Client: Which surface of the target, a UDP-N-acetylglucosamine kinase from Bacillales, does my 68-residue minibinder cover?

The target sequence is: MHKHTPEMYMFAGNNGSGKSTLRSLIIDKVGIPINIDPDAIALRLDPGNPEAKRITAGREVIRTVNEYLKQGKNFSIETTFSGNNAIRQIKKAKKLGYVVTLIYVVLRKVDQNIKRVAMRVENGGHPIPTEDIVRRNVTSFRTFMSMLIW

The starting binder is: MELRELPLREAMRAFEEAIRTGEPTQVVFQEPGMTIFLVTDADELAEPAAESLARVRRERREAEEAAQ

Predicted structure:
């Protein structure tokens, strides 16, 4: 017998915002072992050029989320929140009886995001075009605010 | 660090101000089935935010058990 409502945690924010770090601390405290990270999926699909697999990784995210929602699993997902898919996933989870926790992580200036991504690249991380980081800073904020009005 | 639990309109104002000023801020808005957290300056607030989220989760699960 399941004593508790299924849980979805969505960690939203631009690249370099610190959302993965916060997720790791939270997961340690609440014990949710499953995480869906689109960037990690893209890297697995093509380690030499994960950007080329971004669309394919996005499809795998959608499929995996749908499977977990059907199974009633507790899980977390990381998103830049720069498109409509995250909102659709929230709506579906709520319709299926999930408790959804959205955590939006933001830095004051996009320059901080750019610097942090550059540091990760120096340590072997995946490069992200600066113009995408700048664009996502705007689109993630718009998505977050539109969700509150909703 | 103090968690600010606010109704929707106040949460929206607090979110916008925190982003504009860049001050370390942790704000929560809750409704049935949905919790929304804004965290600015994750380096400074990561530990307090994780503690707040764990507490909110524990309280919800305790309320579910009491209702059984």
């Amino acid at each position: 017998m399941h004593k508790h409502t299924p849980e979805m945690y969505m960690f939203a924010g631009n690249n370099g915002s610190g959302k993965s770090t916060l997720r790791s601390l939270i997961i340690d405290k609440v014990g949710i072992p499953i995480n869906i990270d689109p960037d990690a999926i893209a890297l697995r699909l093509d380690p030499g050029n994960p950007e080329a697999k971004r669309i394919t990784a996005g499809r795998e995210v959608i499929r995996t989320v749908n499977e977990y929602l059907k199974q009633g699993k507790n899980f977390s997902i990381e998103t830049t929140f720069s498109g409509n898919n995250a909102i659709r996933q929230i709506k579906k989870a709520k319709k299926l009886g999930y408790v959804v926790t959205l955590i939006y992580v933001v830095l004051r200036k996009v320059d901080q995001n750019i610097k942090r991504v550059a540091m990760r690249v120096e340590n072997g991380g995946h490069p992200i075009p600066t113009e995408d980081i700048v664009r996502r800073n705007v689109t993630s904020f718009r998505t977050f605010m539109s969700m509150l009005i909703w | 660090m103090e968690l600010r639990e606010l109704p929707l309109r106040e949460a929206m104002r607090a979110f916008e101000e925190a982003i504009r000023t860049g001050e370390p801020t942790q704000v929560v808005f809750q409704e049935p089935g949905m919790t929304i957290f804004l965290v600015t300056d994750a380096d400074e607030l990561a530990e307090p935010a994780a503690e707040s989220l764990a507490r909110v989760r524990r309280e919800r699960r305790e309320a579910e058990e009491a209702a059984q």

Consultant: It covers an exposed strand edge and the helices on either side. The binder's second strand pairs with target V100 to V106, and its first helix lies against target F144 and L148. Its second helix runs past target L25, I26 and K29 toward E7 and H4. All structures and binding effects here are computed predictions, not measurements. We compare each mutant with the reference, the best design so far, initially your starting binder.

Client: Take E to R at position 16 and E to L at position 51. E16 rests on target M145, while E51 grazes target K29. Is that a gain or a loss?

Consultant: Seemingly a wash for predicted binding. R16 hardly reaches M145, whereas L51 settles against K29, so small changes may cancel. The reference stays.

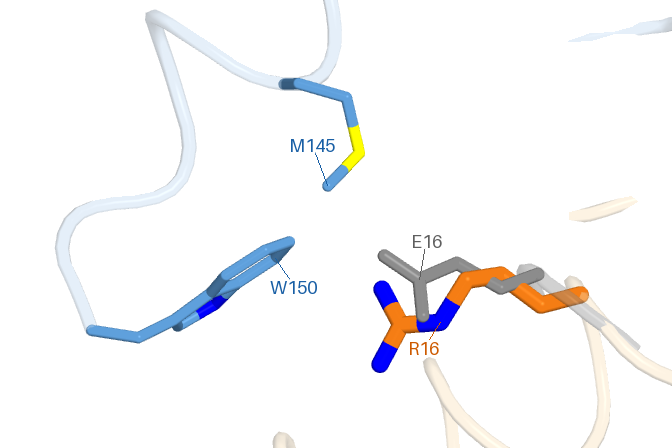
E to R at position 16 near target M145 and W150, with the old side chain gray, the new one orange and target residues blue. Here and below, any dashes link polar atoms that lie close in one sampled model; a bond that most other predictions lack is treated as absent in the text.

Client: Next are F to M at position 15 and E to H at position 16. F15 lies against target F144 and L148, and E16 against target M145. True or false: this mutant binds less tightly than the reference.

Consultant: False; predicted binding is roughly equal. Both replacements keep those partners, and flexible methionine can plausibly cover the same greasy patch as the ring.

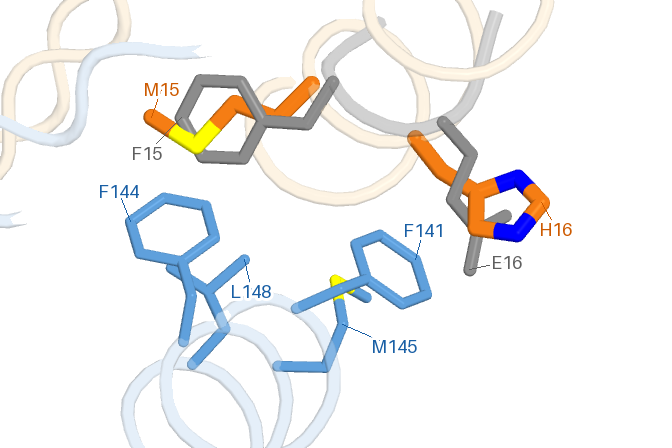
F to M at position 15 and E to H at position 16, near target F141, F144, M145 and L148.

Client: Are R to K at position 20 and E to Q at position 51 likely to be harmful? The originals only brush target R108 and K29, respectively.

Consultant: No, they are predicted to be neutral. The new side chains stay just as peripheral, so probably little is at stake.

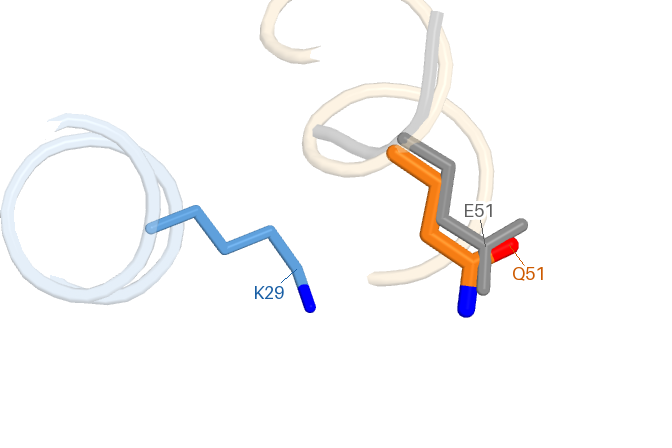
E to Q at position 51, beside target K29.

Client: Consider T to S at position 21 and R to L at position 61. Binder T21 has a backbone hydrogen bond with target R108. R61 hydrogen-bonds to target H4 and forms a salt bridge with target E7. Is this mutant worth synthesizing for tighter binding?

Consultant: Probably not; predicted binding looks unchanged. Those polar links vanish, while binder L38 gains packing on target Y104 and V106. Either that compensates, or the exposed links contribute little.

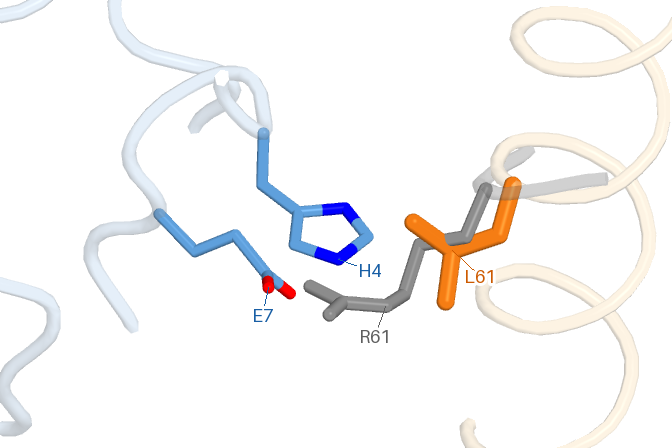
R to L at position 61, near target H4 and E7.

Client: Good or bad for binding: T to V at position 40 with E to A at position 65? T40 touches target V106, and E65 hydrogen-bonds to target H4.

Consultant: Neither, by prediction. Valine resembles threonine in shape and keeps the V106 contact. A65 lets go of H4, again suggesting that the target's tail offers little grip.

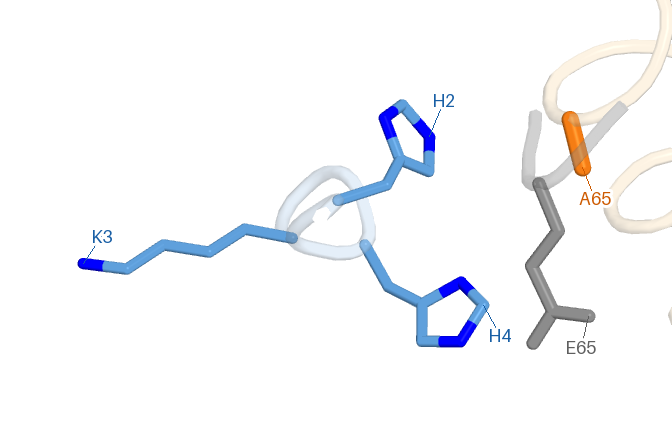
E to A at position 65, near target H2, K3 and H4.

Client: Would you call L to N at position 8 with I to Y at position 36 a gain or a loss? L8 meets target L148, and I36 nestles among target L102, F144, M147 and L148.

Consultant: Apparently neither, in the predictions. Y36 keeps those neighbors and adds a hydrogen bond to the M147 backbone, while N8 largely withdraws from L148. The patch seems to have room for a ring.

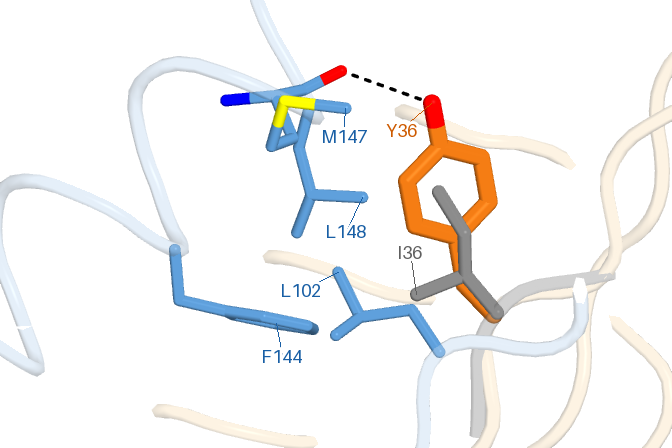
I to Y at position 36, among target L102, F144, M147 and L148.

Client: Now T to V at position 40, L to I at position 45, E to D at position 51 and L to M at position 53. T40 touches target V106, L45 has no lasting target contact, E51 grazes target K29, and L53 sits against target I26 and I103. True or false: this binds less tightly.

Consultant: False; it is predicted to bind more tightly and becomes the reference, with all four mutations. D51 forms a salt bridge with K29, and M53 extends its packing to target L22. V40 keeps its contact, and I45 stays clear. The added charge pairing and nonpolar coverage could both help, but neither is tested alone.

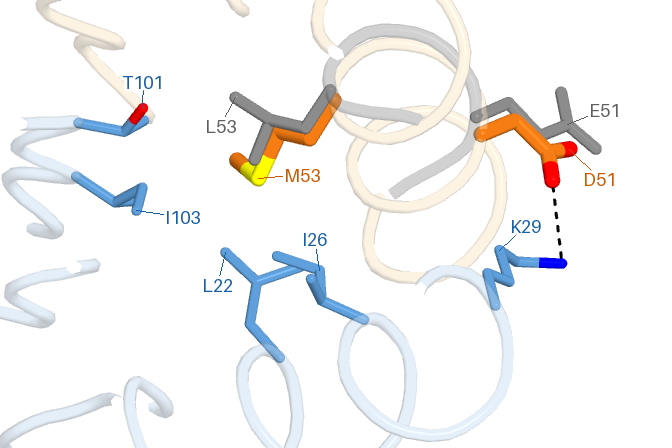
L to M at position 53 and E to D at position 51, near target L22, I26, K29 and I103.

Client: Are A to S at position 46 and E to D at position 47 likely to hurt? A46 skims target L22 and L25, and E47 skims target L25 and K29.

Consultant: Yes, they are predicted to be harmful, so we drop them. Both new contacts remain faint, and binder A54 loses its packing on K29. Serine and aspartate favor helices less than the originals do, which may unsettle this stretch.

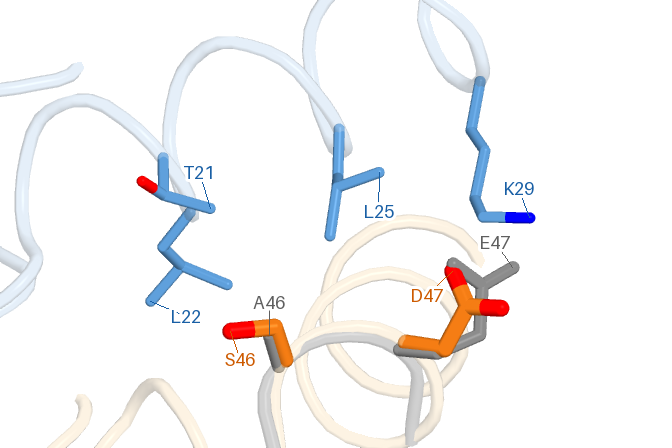
A to S at position 46 and E to D at position 47, near target T21, L22, L25 and K29.

Client: Is V to G at position 39 with D to E at position 43 worth making? The V39 backbone pairs with target Y104 and V106, and D43 packs and forms a salt bridge with target R116.

Consultant: No, it is predicted to bind far worse. The backbone bonds and salt bridge survive, but binder M53 and A54 lose contact with target L22 and K29. I suspect glycine, which removes a strand-favoring, nonpolar side chain, though the pair shares the result.

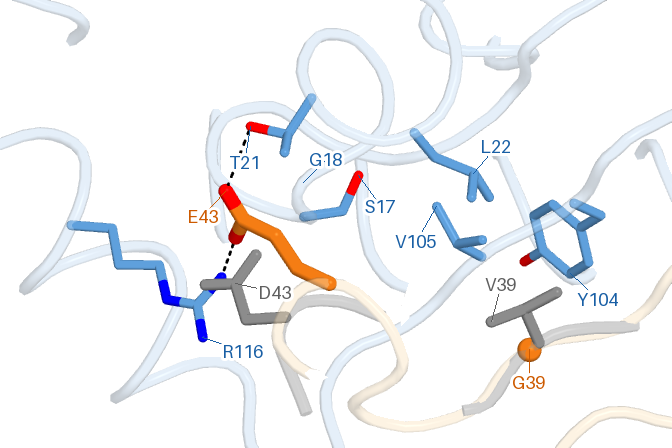
V to G at position 39 and D to E at position 43, near target L22, Y104, V105 and R116.

Client: Good or bad: L to F at position 38 with D to V at position 43? L38 lies on target Y104 and F144, and D43 has that bridge to target R116.

Consultant: Neither good nor bad, as modelled. F38 keeps F144 and trades Y104 for target L148. V43 gives up the bridge, which suggests it is dispensable and strengthens my suspicion of the earlier glycine.

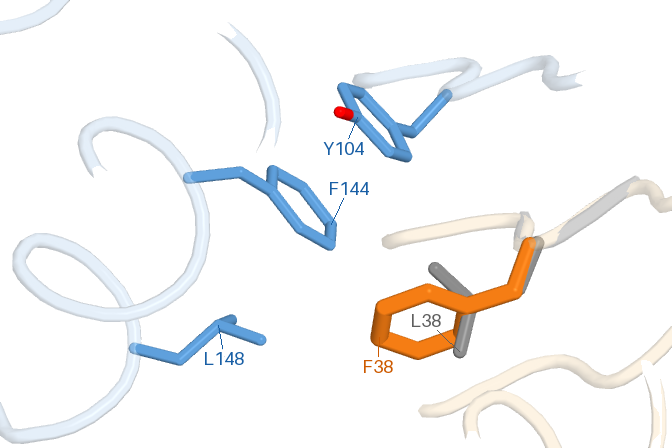
L to F at position 38, near target Y104, F144 and L148.

Client: Do T to S at position 21 and M to F at position 34 make a gain or a loss? Binder T21 now just brushes target R108, while M34 fits among target I90, K94, V100, L102 and M147.

Consultant: The predictions suggest a wash. S21 remains marginal, and F34 keeps those neighbors except L102. This hollow seems to accept either bulky nonpolar side chain.

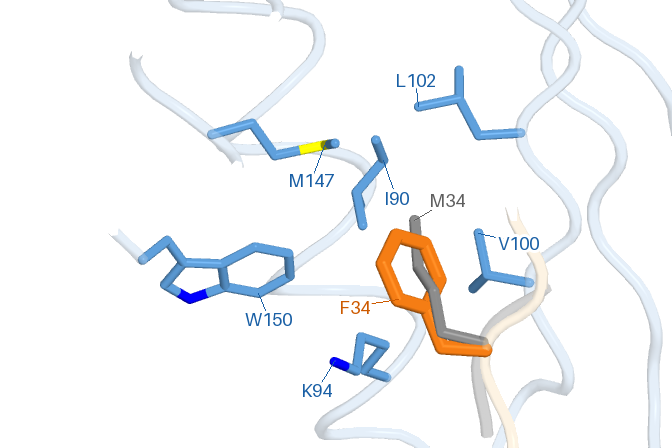
M to F at position 34, among target I90, K94, V100, L102 and M147.

Client: Take T to Q at position 35 and E to Q at position 47. T35 pairs its backbone with target V100 and L102 and leans on T101. E47 skims target L25 and K29. True or false: binding weakens.

Consultant: False; computed binding is about level. Q35 preserves the pairing and replaces packing on T101 with a hydrogen bond, perhaps an even trade. Q47 stays at the margin.

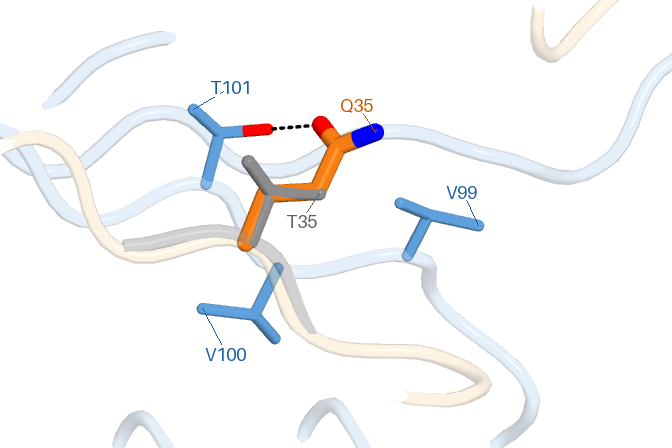
T to Q at position 35, beside target V99, V100 and T101.

Client: Are V to S at position 39 and E to L at position 64 likely to be harmful? V39 pairs with target Y104 and V106, and E64 hydrogen-bonds to target T5.

Consultant: Yes, the predicted loss is large. S39 keeps the backbone bonds, and L64 rests on T5 without a hydrogen bond. Both mutants lacking V39 fare badly, so I infer that its branched, nonpolar side chain matters beyond the pairing.

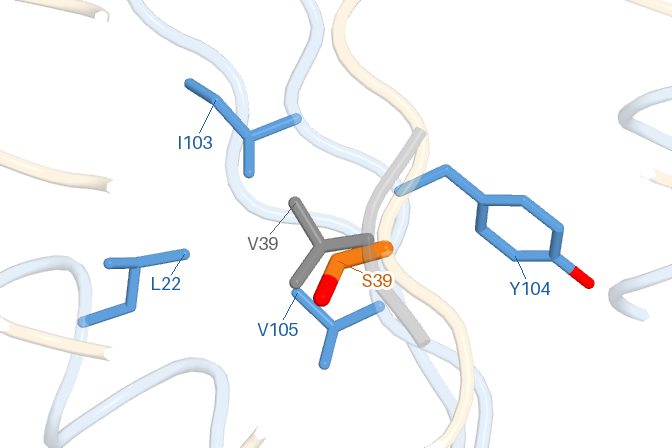
V to S at position 39, near target L22, I103, Y104 and V105.

Client: Consider G to P at position 33, A to E at position 42, M to E at position 53 and E to S at position 64. G33 pairs with target V100, and A42 grazes target S17 and V105. M53 covers target L22, I26 and I103, and E64 bonds to target T5. Is this worth synthesizing?

Consultant: No, its predicted binding is much worse. P33 adds packing on target K94, E42 bridges to target R116, and S64 loses its contact. E53 hydrogen-bonds to target Y9 but leaves L22 and I103. Placing a charge in that greasy groove is probably costly, although the other mutations could contribute.

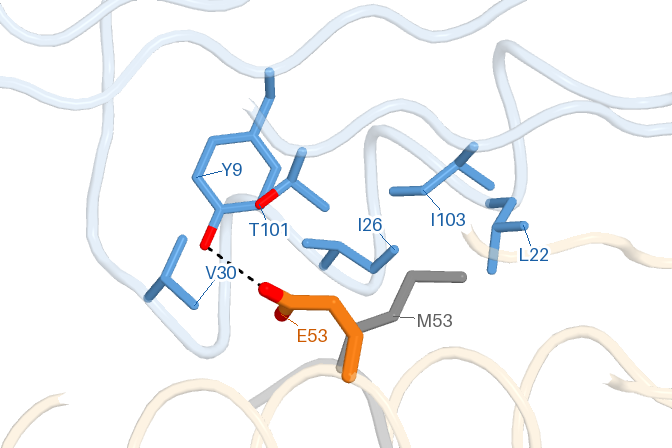
M to E at position 53, near target Y9, L22, I26 and I103.

Client: Good or bad: F to Y at position 37 with D to A at position 41? F37 lies on target T101 and I103 and pairs with L102 and Y104. D41 pairs with target V106 and bridges to R116.

Consultant: Good, by prediction, and both mutations enter the reference. Y37 keeps the same contacts, while A41 keeps the backbone pairing but loses the salt bridge. The contacts don't explain the gain, and neither mutation can take sole credit.

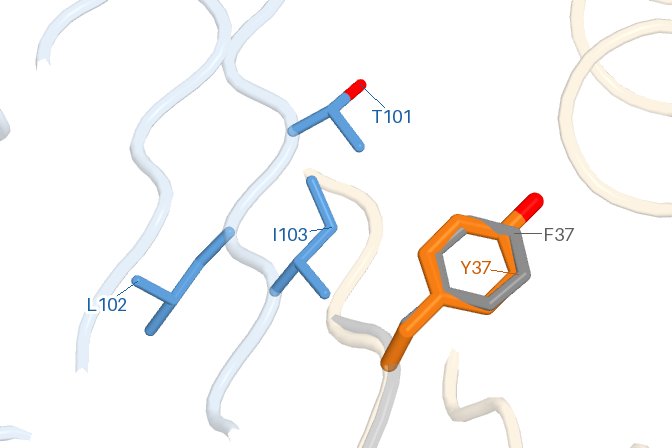
F to Y at position 37, beside target T101, L102 and I103.

Client: Is M to F at position 34 with M to A at position 53 a gain or a loss? M34 fills the hollow by target I90, V100 and L102, and M53 touches target I26 and I103.

Consultant: Seemingly a large loss in predicted binding. F34 again gives up L102, and A53 hardly reaches I26 and leaves I103. Since F34 is tolerated in an earlier mutant, the emptied space at position 53 is the likelier cause.

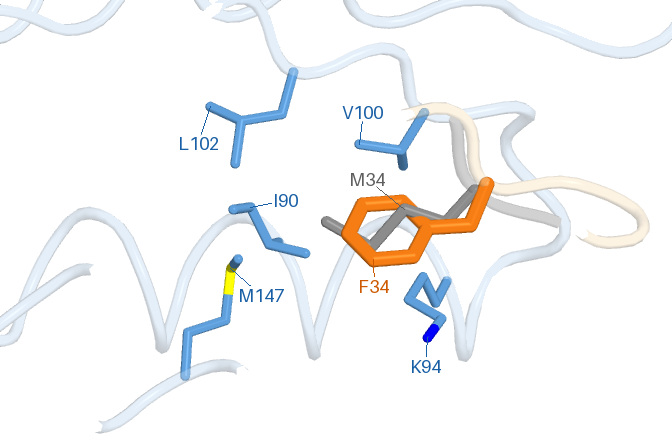
M to F at position 34, near target I90, K94, V100, L102 and M147.

Client: Which design is best overall?

Consultant: The current reference, predicted to bind far better than the start, with a confidently modelled interface. It carries Y37, V40, A41, I45, D51 and M53.

Its sequence is: MELRELPLREAMRAFEEAIRTGEPTQVVFQEPGMTIYLVVAADEIAEPAADSMARVRRERREAEEAAQ

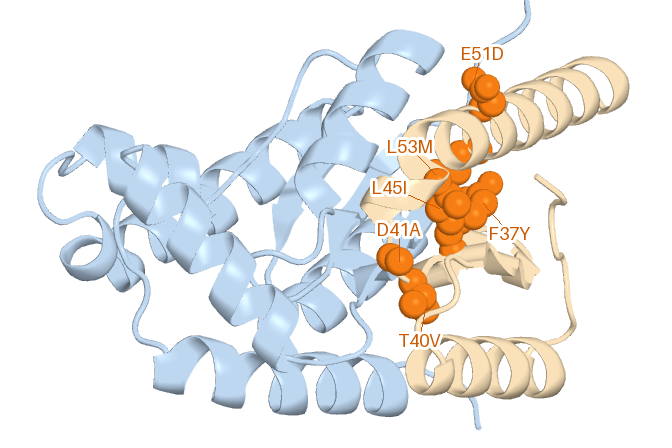
The final complex, with the target pale blue, the binder pale orange and side chains that differ from the start as orange spheres.

Client: So what does this target want from a binder?

Consultant: The predictions favor a binder strand, positions 33 to 41, paired with target V100 to V106 and flanked by nonpolar packing. Keep valine at 39, facing target L22 and V105, and a long nonpolar residue at 53, against target I26 and I103. Positions 34, 36 and 38 suit bulky hydrophobic side chains, with some freedom of shape, while the first helix covers target F144 and L148.

Tyrosine at 37 with alanine at 41 is favored, and aspartate at 51 complements target K29. Individual polar links to target H4 and R116 look more expendable. Judging from combined mutations, avoid glycine or serine at 39, alanine or glutamate at 53, and serine at 46 together with aspartate at 47.